User: The target is the BRCT domain of DNA ligase from Streptococcus pneumoniae.

Target sequence: VADAALSGLTVVLTGKLERLKRSEAKSKLESLGAKVTGSISKKTDLVVVGADAGSKLQKAQELGIQVRDEAWLESL

Starting nanobody, numbered sequentially: QVQLVESGGGLVQAGGSLRLSCAVSGRIDSSKNIGWFRQAPGKEREFVATIRLRDDLTLYADSVKGRFTISRDTAKNMVFLQMNSLKIEDTALYYCAVGPYSYARLEPYRSADVYWGQGTQVTVSS

A model of the two together, with the target as the first chain:
Amino acid sequence: VADAALSGLTVVLTGKLERLKRSEAKSKLESLGAKVTGSISKKTDLVVVGADAGSKLQKAQELGIQVRDEAWLESL
Amino acid sequence: QVQLVESGGGLVQAGGSLRLSCAVSGRIDSSKNIGWFRQAPGKEREFVATIRLRDDLTLYADSVKGRFTISRDTAKNMVFLQMNSLKIEDTALYYCAVGPYSYARLEPYRSADVYWGQGTQVTVSS
């Protein structure tokens, strides 16, 4: 099955990444089928966090939105 | 070769909770999703929630976000749907299914590669 790994997911990037530029991380997410948005909402399926993620990480936790890090993104 | 058996359905008052279980037998590779779908009388089967076996990534229908939680117990080869704050409109026959990741949200599983359970009835009363 050759389906995109993140097809149908709405994803927010937040915080500082260690290895990827933000534009590279966004491009990878999009190439895997994700819709990358700037704001966390109830429609957000996943937040990818870097260092110093701040208020967006806290909002994801309050809304019960799953969180993954840069290493997870690179493992795709 | 894969068999799915749902359980945990029943009658519950609005506002209540139920936990559905899906017992999975047979071999499923990590590229697949296991999901919950439901069908109310007179309506088409609709997506509820899915969990990806590779990394436990979850996806929910907008109508159930915040109220339902999908999870799994890898050791027991089981997938669960915790349903809280149940509403009358949640009344439906709930199915567990295994299928390709790409179909999890956009339409019901229609591929020949999808394996379905028999369903378990959930009835929410006022």

All structures and binding effects here are predictions from computer models, not measurements.

Does Arg52Ile/Tyr101Arg/Ser102Tyr/Ala104Ile reduce the nanobody's affinity for the target?

Reply: Yes, predicted affinity seems to decrease. Position 52 lies in the binder's CDR2 and the others in CDR3. Neither design has a reliable pose, so contacts cannot explain the drop. The starting design remains the parent.

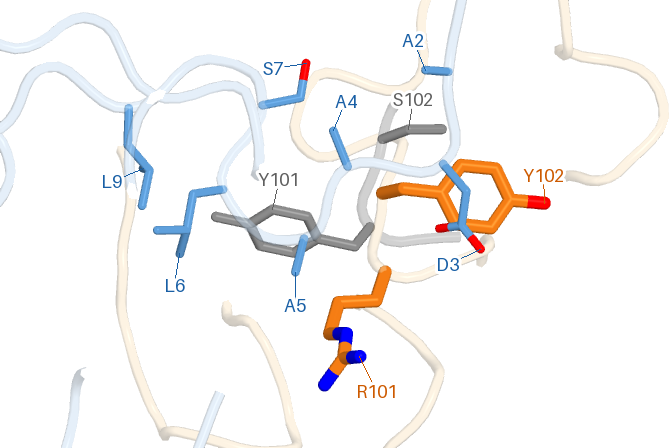
Tyr101Arg and Ser102Tyr near target Ala2 to Ser7 and Leu9, with old side chains gray, new ones orange and target residues blue. Throughout, dashed lines are the polar contacts of just the one model drawn; some don't hold up in repeat predictions, and the text doesn't count them.

User: True or false: Ser102Asp/Glu107Pro would boost affinity.

Reply: False; predicted affinity goes down. These replacements move a negative charge along CDR3 and add a rigid proline, but the binder's placement stays uncertain, and so does the cause.

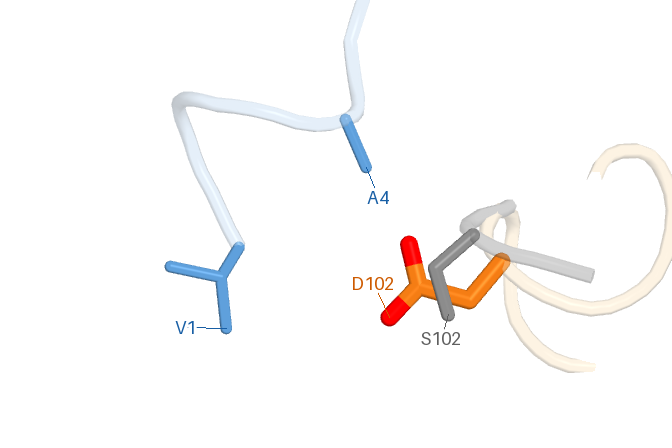
Ser102Asp near target Val1 and Ala4, with the parent laid onto the variant's pose.

User: What does Thr58Asn/Arg105Ser do to binding?

Reply: It weakens predicted binding. CDR2 swaps one polar residue for another and CDR3 loses a positive charge, again with no dependable interface to interpret. The parent stays.

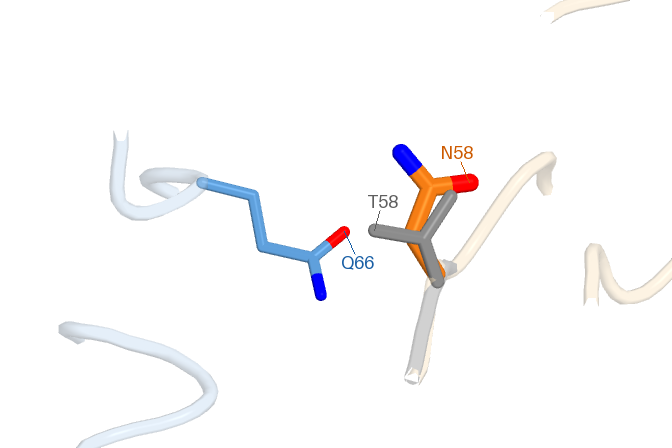
Thr58Asn beside target Gln66.

User: For Arg52Trp/Thr58Leu/Ser102Pro/Pro108Phe, which way does binding move?

Reply: Upward: predicted binding improves greatly, and this becomes the parent. A well-defined pose now emerges. In CDR2, Trp52 rests against target Ala5 and Leu76, while Leu58 makes a backbone hydrogen bond to target Gln66. In CDR3, Pro102 also meets Ala5, and Phe108 has no lasting contact.

Tryptophan and proline plausibly suit this nonpolar patch better than charged arginine and polar serine, though the four replacements share the credit.

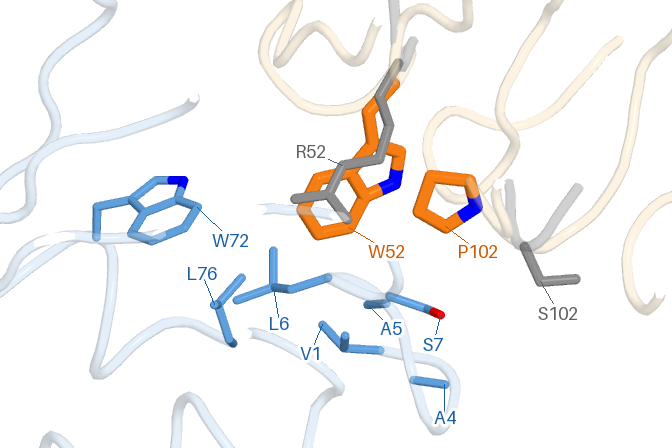
Arg52Trp and Ser102Pro with target Val1, Ala4 to Ser7, Trp72 and Leu76.

User: Does Leu59Phe/Pro102Ala reduce affinity?

Reply: Yes, predicted affinity falls sharply. In the parent, CDR2's Leu59 nestles against target loop residues Gly8, Leu9 and Asp45, and Pro102 touches Ala5. The variant has no reliable pose. Phenylalanine may be too bulky there, or alanine may leave CDR3 too flexible.

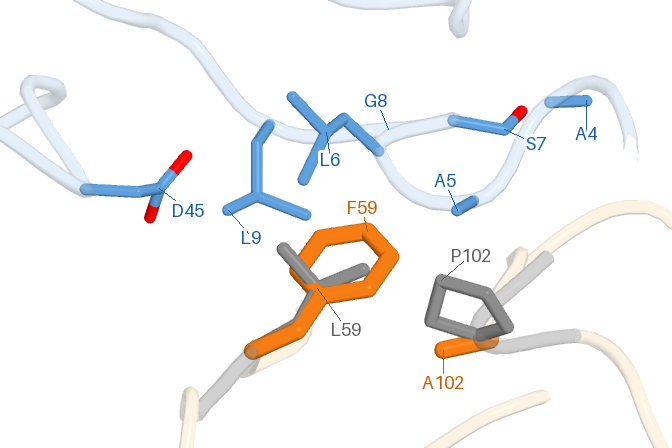
Leu59Phe and Pro102Ala overlaid on the parent's pose, near target Ala4 to Leu9 and Asp45.

User: True or false: Ser30Asp/Tyr101Val/Glu107Arg would boost affinity.

Reply: False; computed affinity goes down, so the parent stays. Binder Tyr101 lies against target Ala4, whereas the smaller valine only grazes Ala2. Positions 30, in CDR1, and 107 make no steady contact before or after. Elsewhere, the salt bridge from framework Asp62 to target Lys43 disappears. Either loss could contribute.

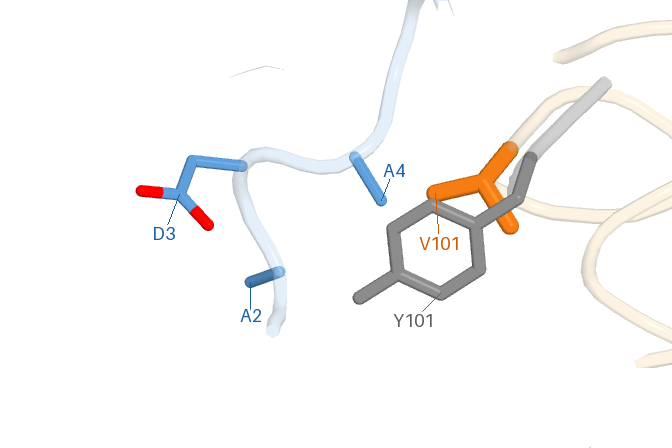
Tyr101Val beside target Ala2, Asp3 and Ala4.

User: What does Lys32Tyr/Tyr103Asp do to binding?

Reply: It greatly weakens predicted binding. The parent's Tyr103, in CDR3, leans on target Ser7, while Lys32, in CDR1, has no stable contact. The variant's placement becomes uncertain. Losing the aromatic ring could matter, but so could an indirect effect of Tyr32 on the binder's loops.

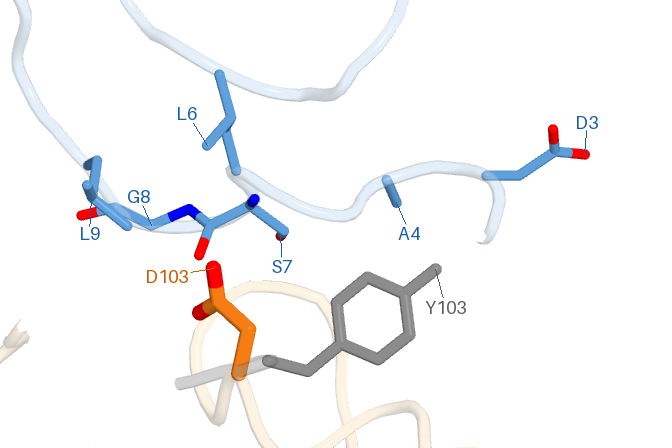
Tyr103Asp overlaid on the parent's pose, near target Asp3, Ala4 and Leu6 to Leu9.

User: For Arg54Gln/Leu57Lys/Leu59Phe/Tyr103Met, which way does binding move?

Reply: Downward: modelled binding deteriorates greatly, leaving no clear pose. In the parent's CDR2, Arg54 hydrogen-bonds to Ser75 in a target helix and touches Leu76, while Leu57 sits against target Leu9, Leu46 and Gln66. Lysine would bring charge to that largely greasy spot. The Leu59 and Tyr103 contacts are disturbed too, so no single cause stands out.

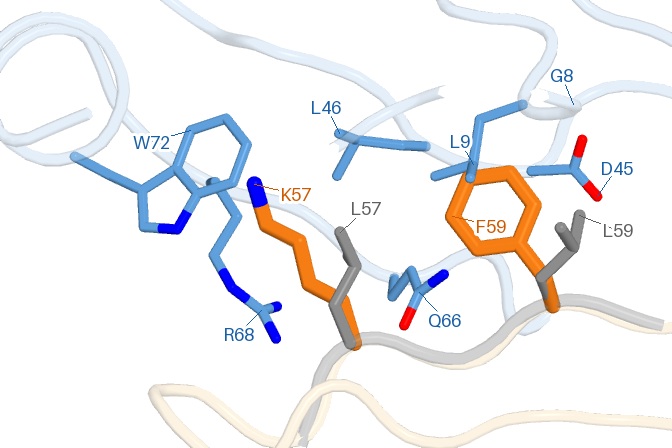
Leu57Lys and Leu59Phe overlaid on the parent's pose, near target Gly8, Leu9, Asp45, Leu46, Gln66, Arg68 and Trp72.

User: Does Asp55Ser/Leu58Arg/Leu59Asn/Tyr101Ser reduce affinity?

Reply: Yes, expected affinity drops steeply, and the pose is no longer dependable. The parent's Asp55, in CDR2, forms a salt bridge and a backbone hydrogen bond with target Arg68, plus a hydrogen bond to Trp72. Serine cannot supply that charge. Polar residues at binder positions 58, 59 and 101 also remove nonpolar surface, probably costing the packing at the last two.

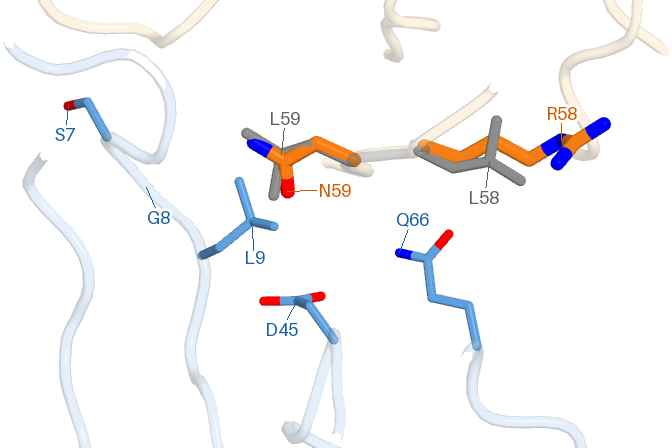
Leu58Arg and Leu59Asn overlaid on the parent's pose, near target Ser7, Gly8, Leu9, Asp45 and Gln66.

User: True or false: Arg54Lys/Leu58Ile/Pro102Leu would boost affinity.

Reply: False; predicted affinity goes far down, with no trustworthy pose. Lysine keeps the charge of binder Arg54 but lacks the broad group that can hydrogen-bond to both the side chain and backbone of target Ser75. Isoleucine branches close to the backbone that bonds to target Gln66, and leucine lacks the ring that Pro102 sets against Ala5. Any of these could matter.

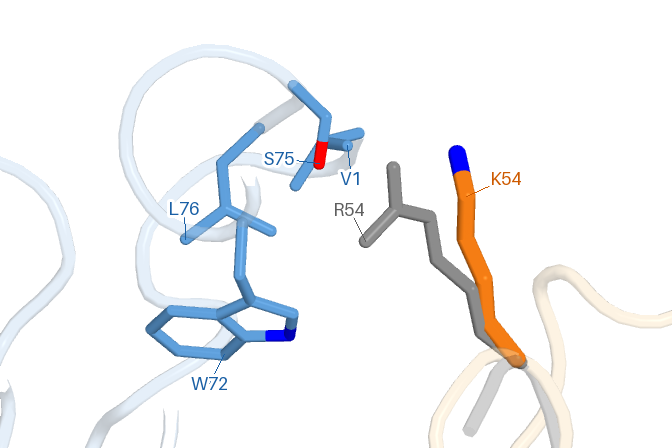
Arg54Lys overlaid on the parent's pose, near target Val1, Trp72, Ser75 and Leu76.

User: What does Asp55Asn/Pro102Leu/Tyr103Ala do to binding?

Reply: It weakens modelled binding severely, and the placement becomes unclear. Asparagine resembles binder Asp55 in shape but cannot form a salt bridge with target Arg68. CDR3 simultaneously gives up the proline against target Ala5 and the tyrosine against Ser7, so both loops may lose their hold.

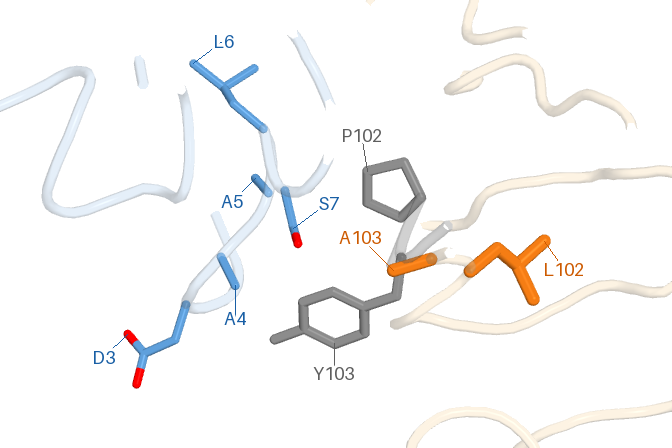
Pro102Leu and Tyr103Ala overlaid on the parent's pose, near target Asp3 to Ser7.

User: For Arg54Trp/Asp55Gln, which way does binding move?

Reply: Downward: predicted binding deteriorates greatly. The parent uses these neighbors to bond with target Ser75, Arg68 and Trp72, and the variant has no convincing pose. With only these two changed, their charges and hydrogen-bond geometry look important, although their separate contributions remain unknown.

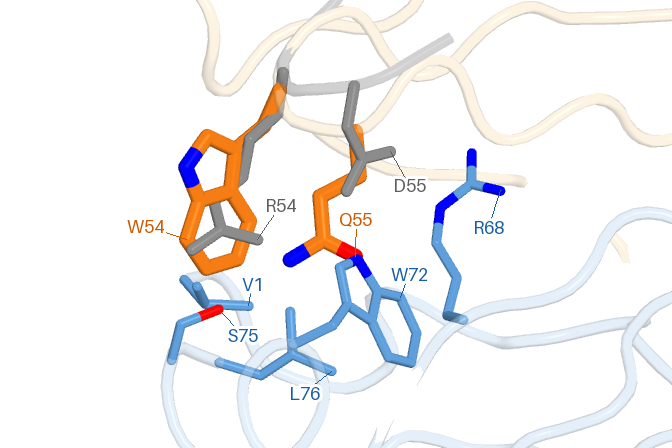
Arg54Trp and Asp55Gln overlaid on the parent's pose, near target Val1, Arg68, Trp72, Ser75 and Leu76.

User: Does Tyr101Val/Tyr103Asp reduce affinity?

Reply: No, predicted affinity seems to increase, and this becomes the parent. Binder Val101 keeps tyrosine's contact with target Ala4. Asp103 hydrogen-bonds to target Ser7, where tyrosine merely rested, and a small polar partner plausibly suits that serine.

Both replacements appeared in earlier rounds that lost ground. Their companions there, such as Lys32Tyr, may have been responsible, or these two may work only together.

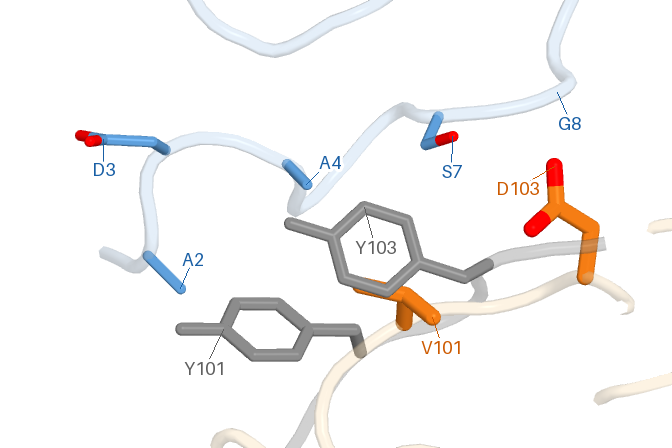
Tyr101Val and Tyr103Asp with target Ala2, Asp3, Ala4, Ser7 and Gly8.

User: True or false: Asp55Asn/Pro102Gly would boost affinity.

Reply: False; computed affinity falls a long way, and the pose becomes unreliable. In this parent, Asp55 hydrogen-bonds to target Arg68 and Trp72, and Pro102 lies against Ser7. Asparagine removes a charge near the arginine, while glycine removes the ring and probably loosens CDR3.

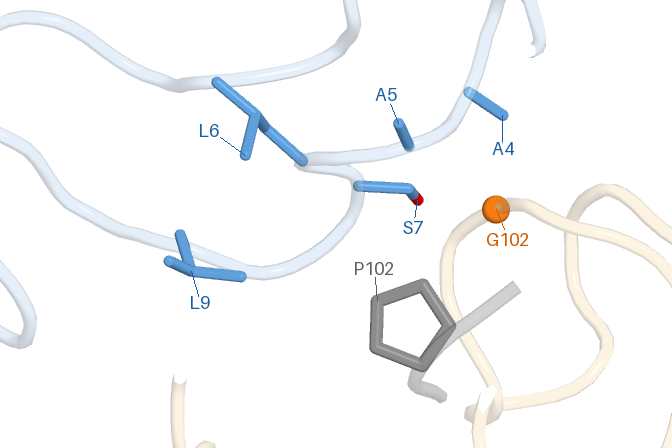
Pro102Gly overlaid on the parent's pose, near target Ala4 to Ser7 and Leu9.

User: What does Gly99Ile/Ala112Gly/Asp113Leu do to binding?

Reply: It strengthens predicted binding, making this the parent. None of these CDR3 positions touches the target steadily, before or after. However, binder Pro102 shifts from target Ser7 onto Leu6 and Leu9, while binder Arg105 loses a hydrogen bond to Ser7. The replacements may reshape the loop so that proline finds more nonpolar partners.

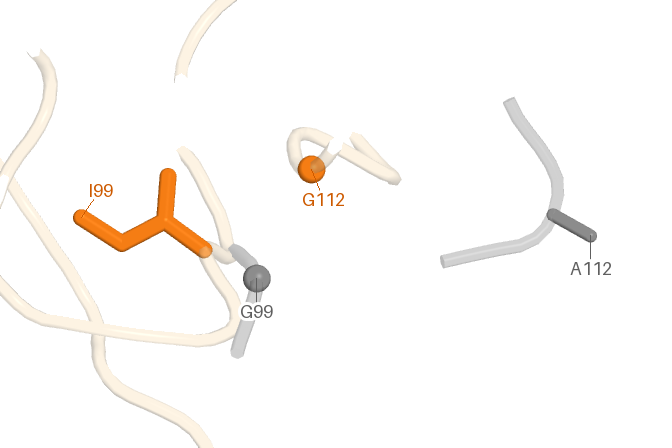
Gly99Ile and Ala112Gly, with no target residue close enough to be drawn.

User: For Trp52Arg/Leu58Thr, which way does binding move?

Reply: Downward: predicted binding deteriorates greatly. Restoring these two starting residues leaves no reliable pose. The parent's Trp52 covers target Val1, Ala5 and Leu76, a nonpolar patch that probably suits arginine poorly. Leu58 bonds to target Gln66 through its backbone, so its side chain may act indirectly. The pair appears important, but this round cannot separate them.

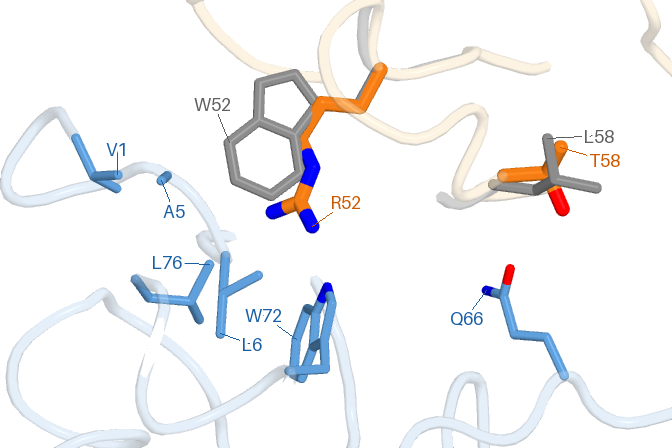
Trp52Arg and Leu58Thr overlaid on the parent's pose, near target Val1, Ala5, Leu6, Gln66, Trp72 and Leu76.

User: Which design comes out best?

Reply: The one combining Arg52Trp/Thr58Leu/Ser102Pro/Pro108Phe, Tyr101Val/Tyr103Asp and Gly99Ile/Ala112Gly/Asp113Leu. Its interface is confidently modelled, and it is predicted to bind far better than the start.

Final sequence: QVQLVESGGGLVQAGGSLRLSCAVSGRIDSSKNIGWFRQAPGKEREFVATIWLRDDLLLYADSVKGRFTISRDTAKNMVFLQMNSLKIEDTALYYCAVIPVPDARLEFYRSGLVYWGQGTQVTVSS

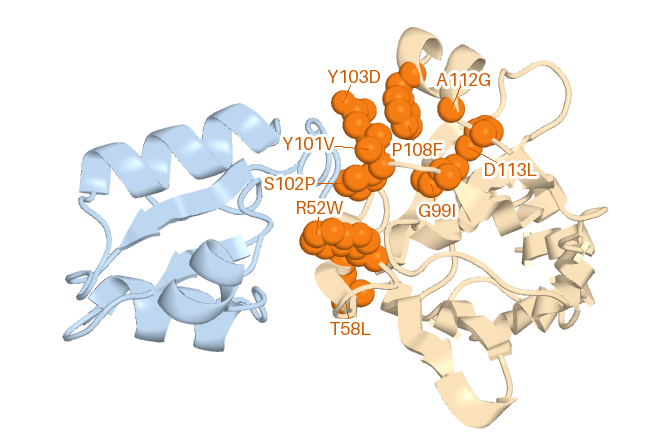
The whole final complex, with the target pale blue, the binder pale orange and side chains that differ from the start as orange spheres.

User: What does this target want from a binder?

Reply: The predictions favor a CDR2 that combines nonpolar packing with specific polar bonds. It carries a large aromatic, Trp52, against target Val1, Ala5 and Leu76, and leucines at 57 and 59 around target Leu9. Arg54 bonds to target Ser75, Asp55 to Arg68 and Trp72, and the backbone of Leu58 to Gln66.

In CDR3, they favor compact residues along the target's N-terminal loop: Val101 on Ala4, rigid Pro102 on Ala5, Leu6 and Leu9, and Asp103 hydrogen-bonding to Ser7. The framework adds salt bridges from Asp62 to target Lys43 and from Lys65 to target Asp45.

They disfavor charged or polar residues at the binder's nonpolar contacts, extra bulk at 59, and replacing Arg54, Asp55 or Pro102, even with similar residues. Every round changes several positions, so these preferences are inferred from combinations.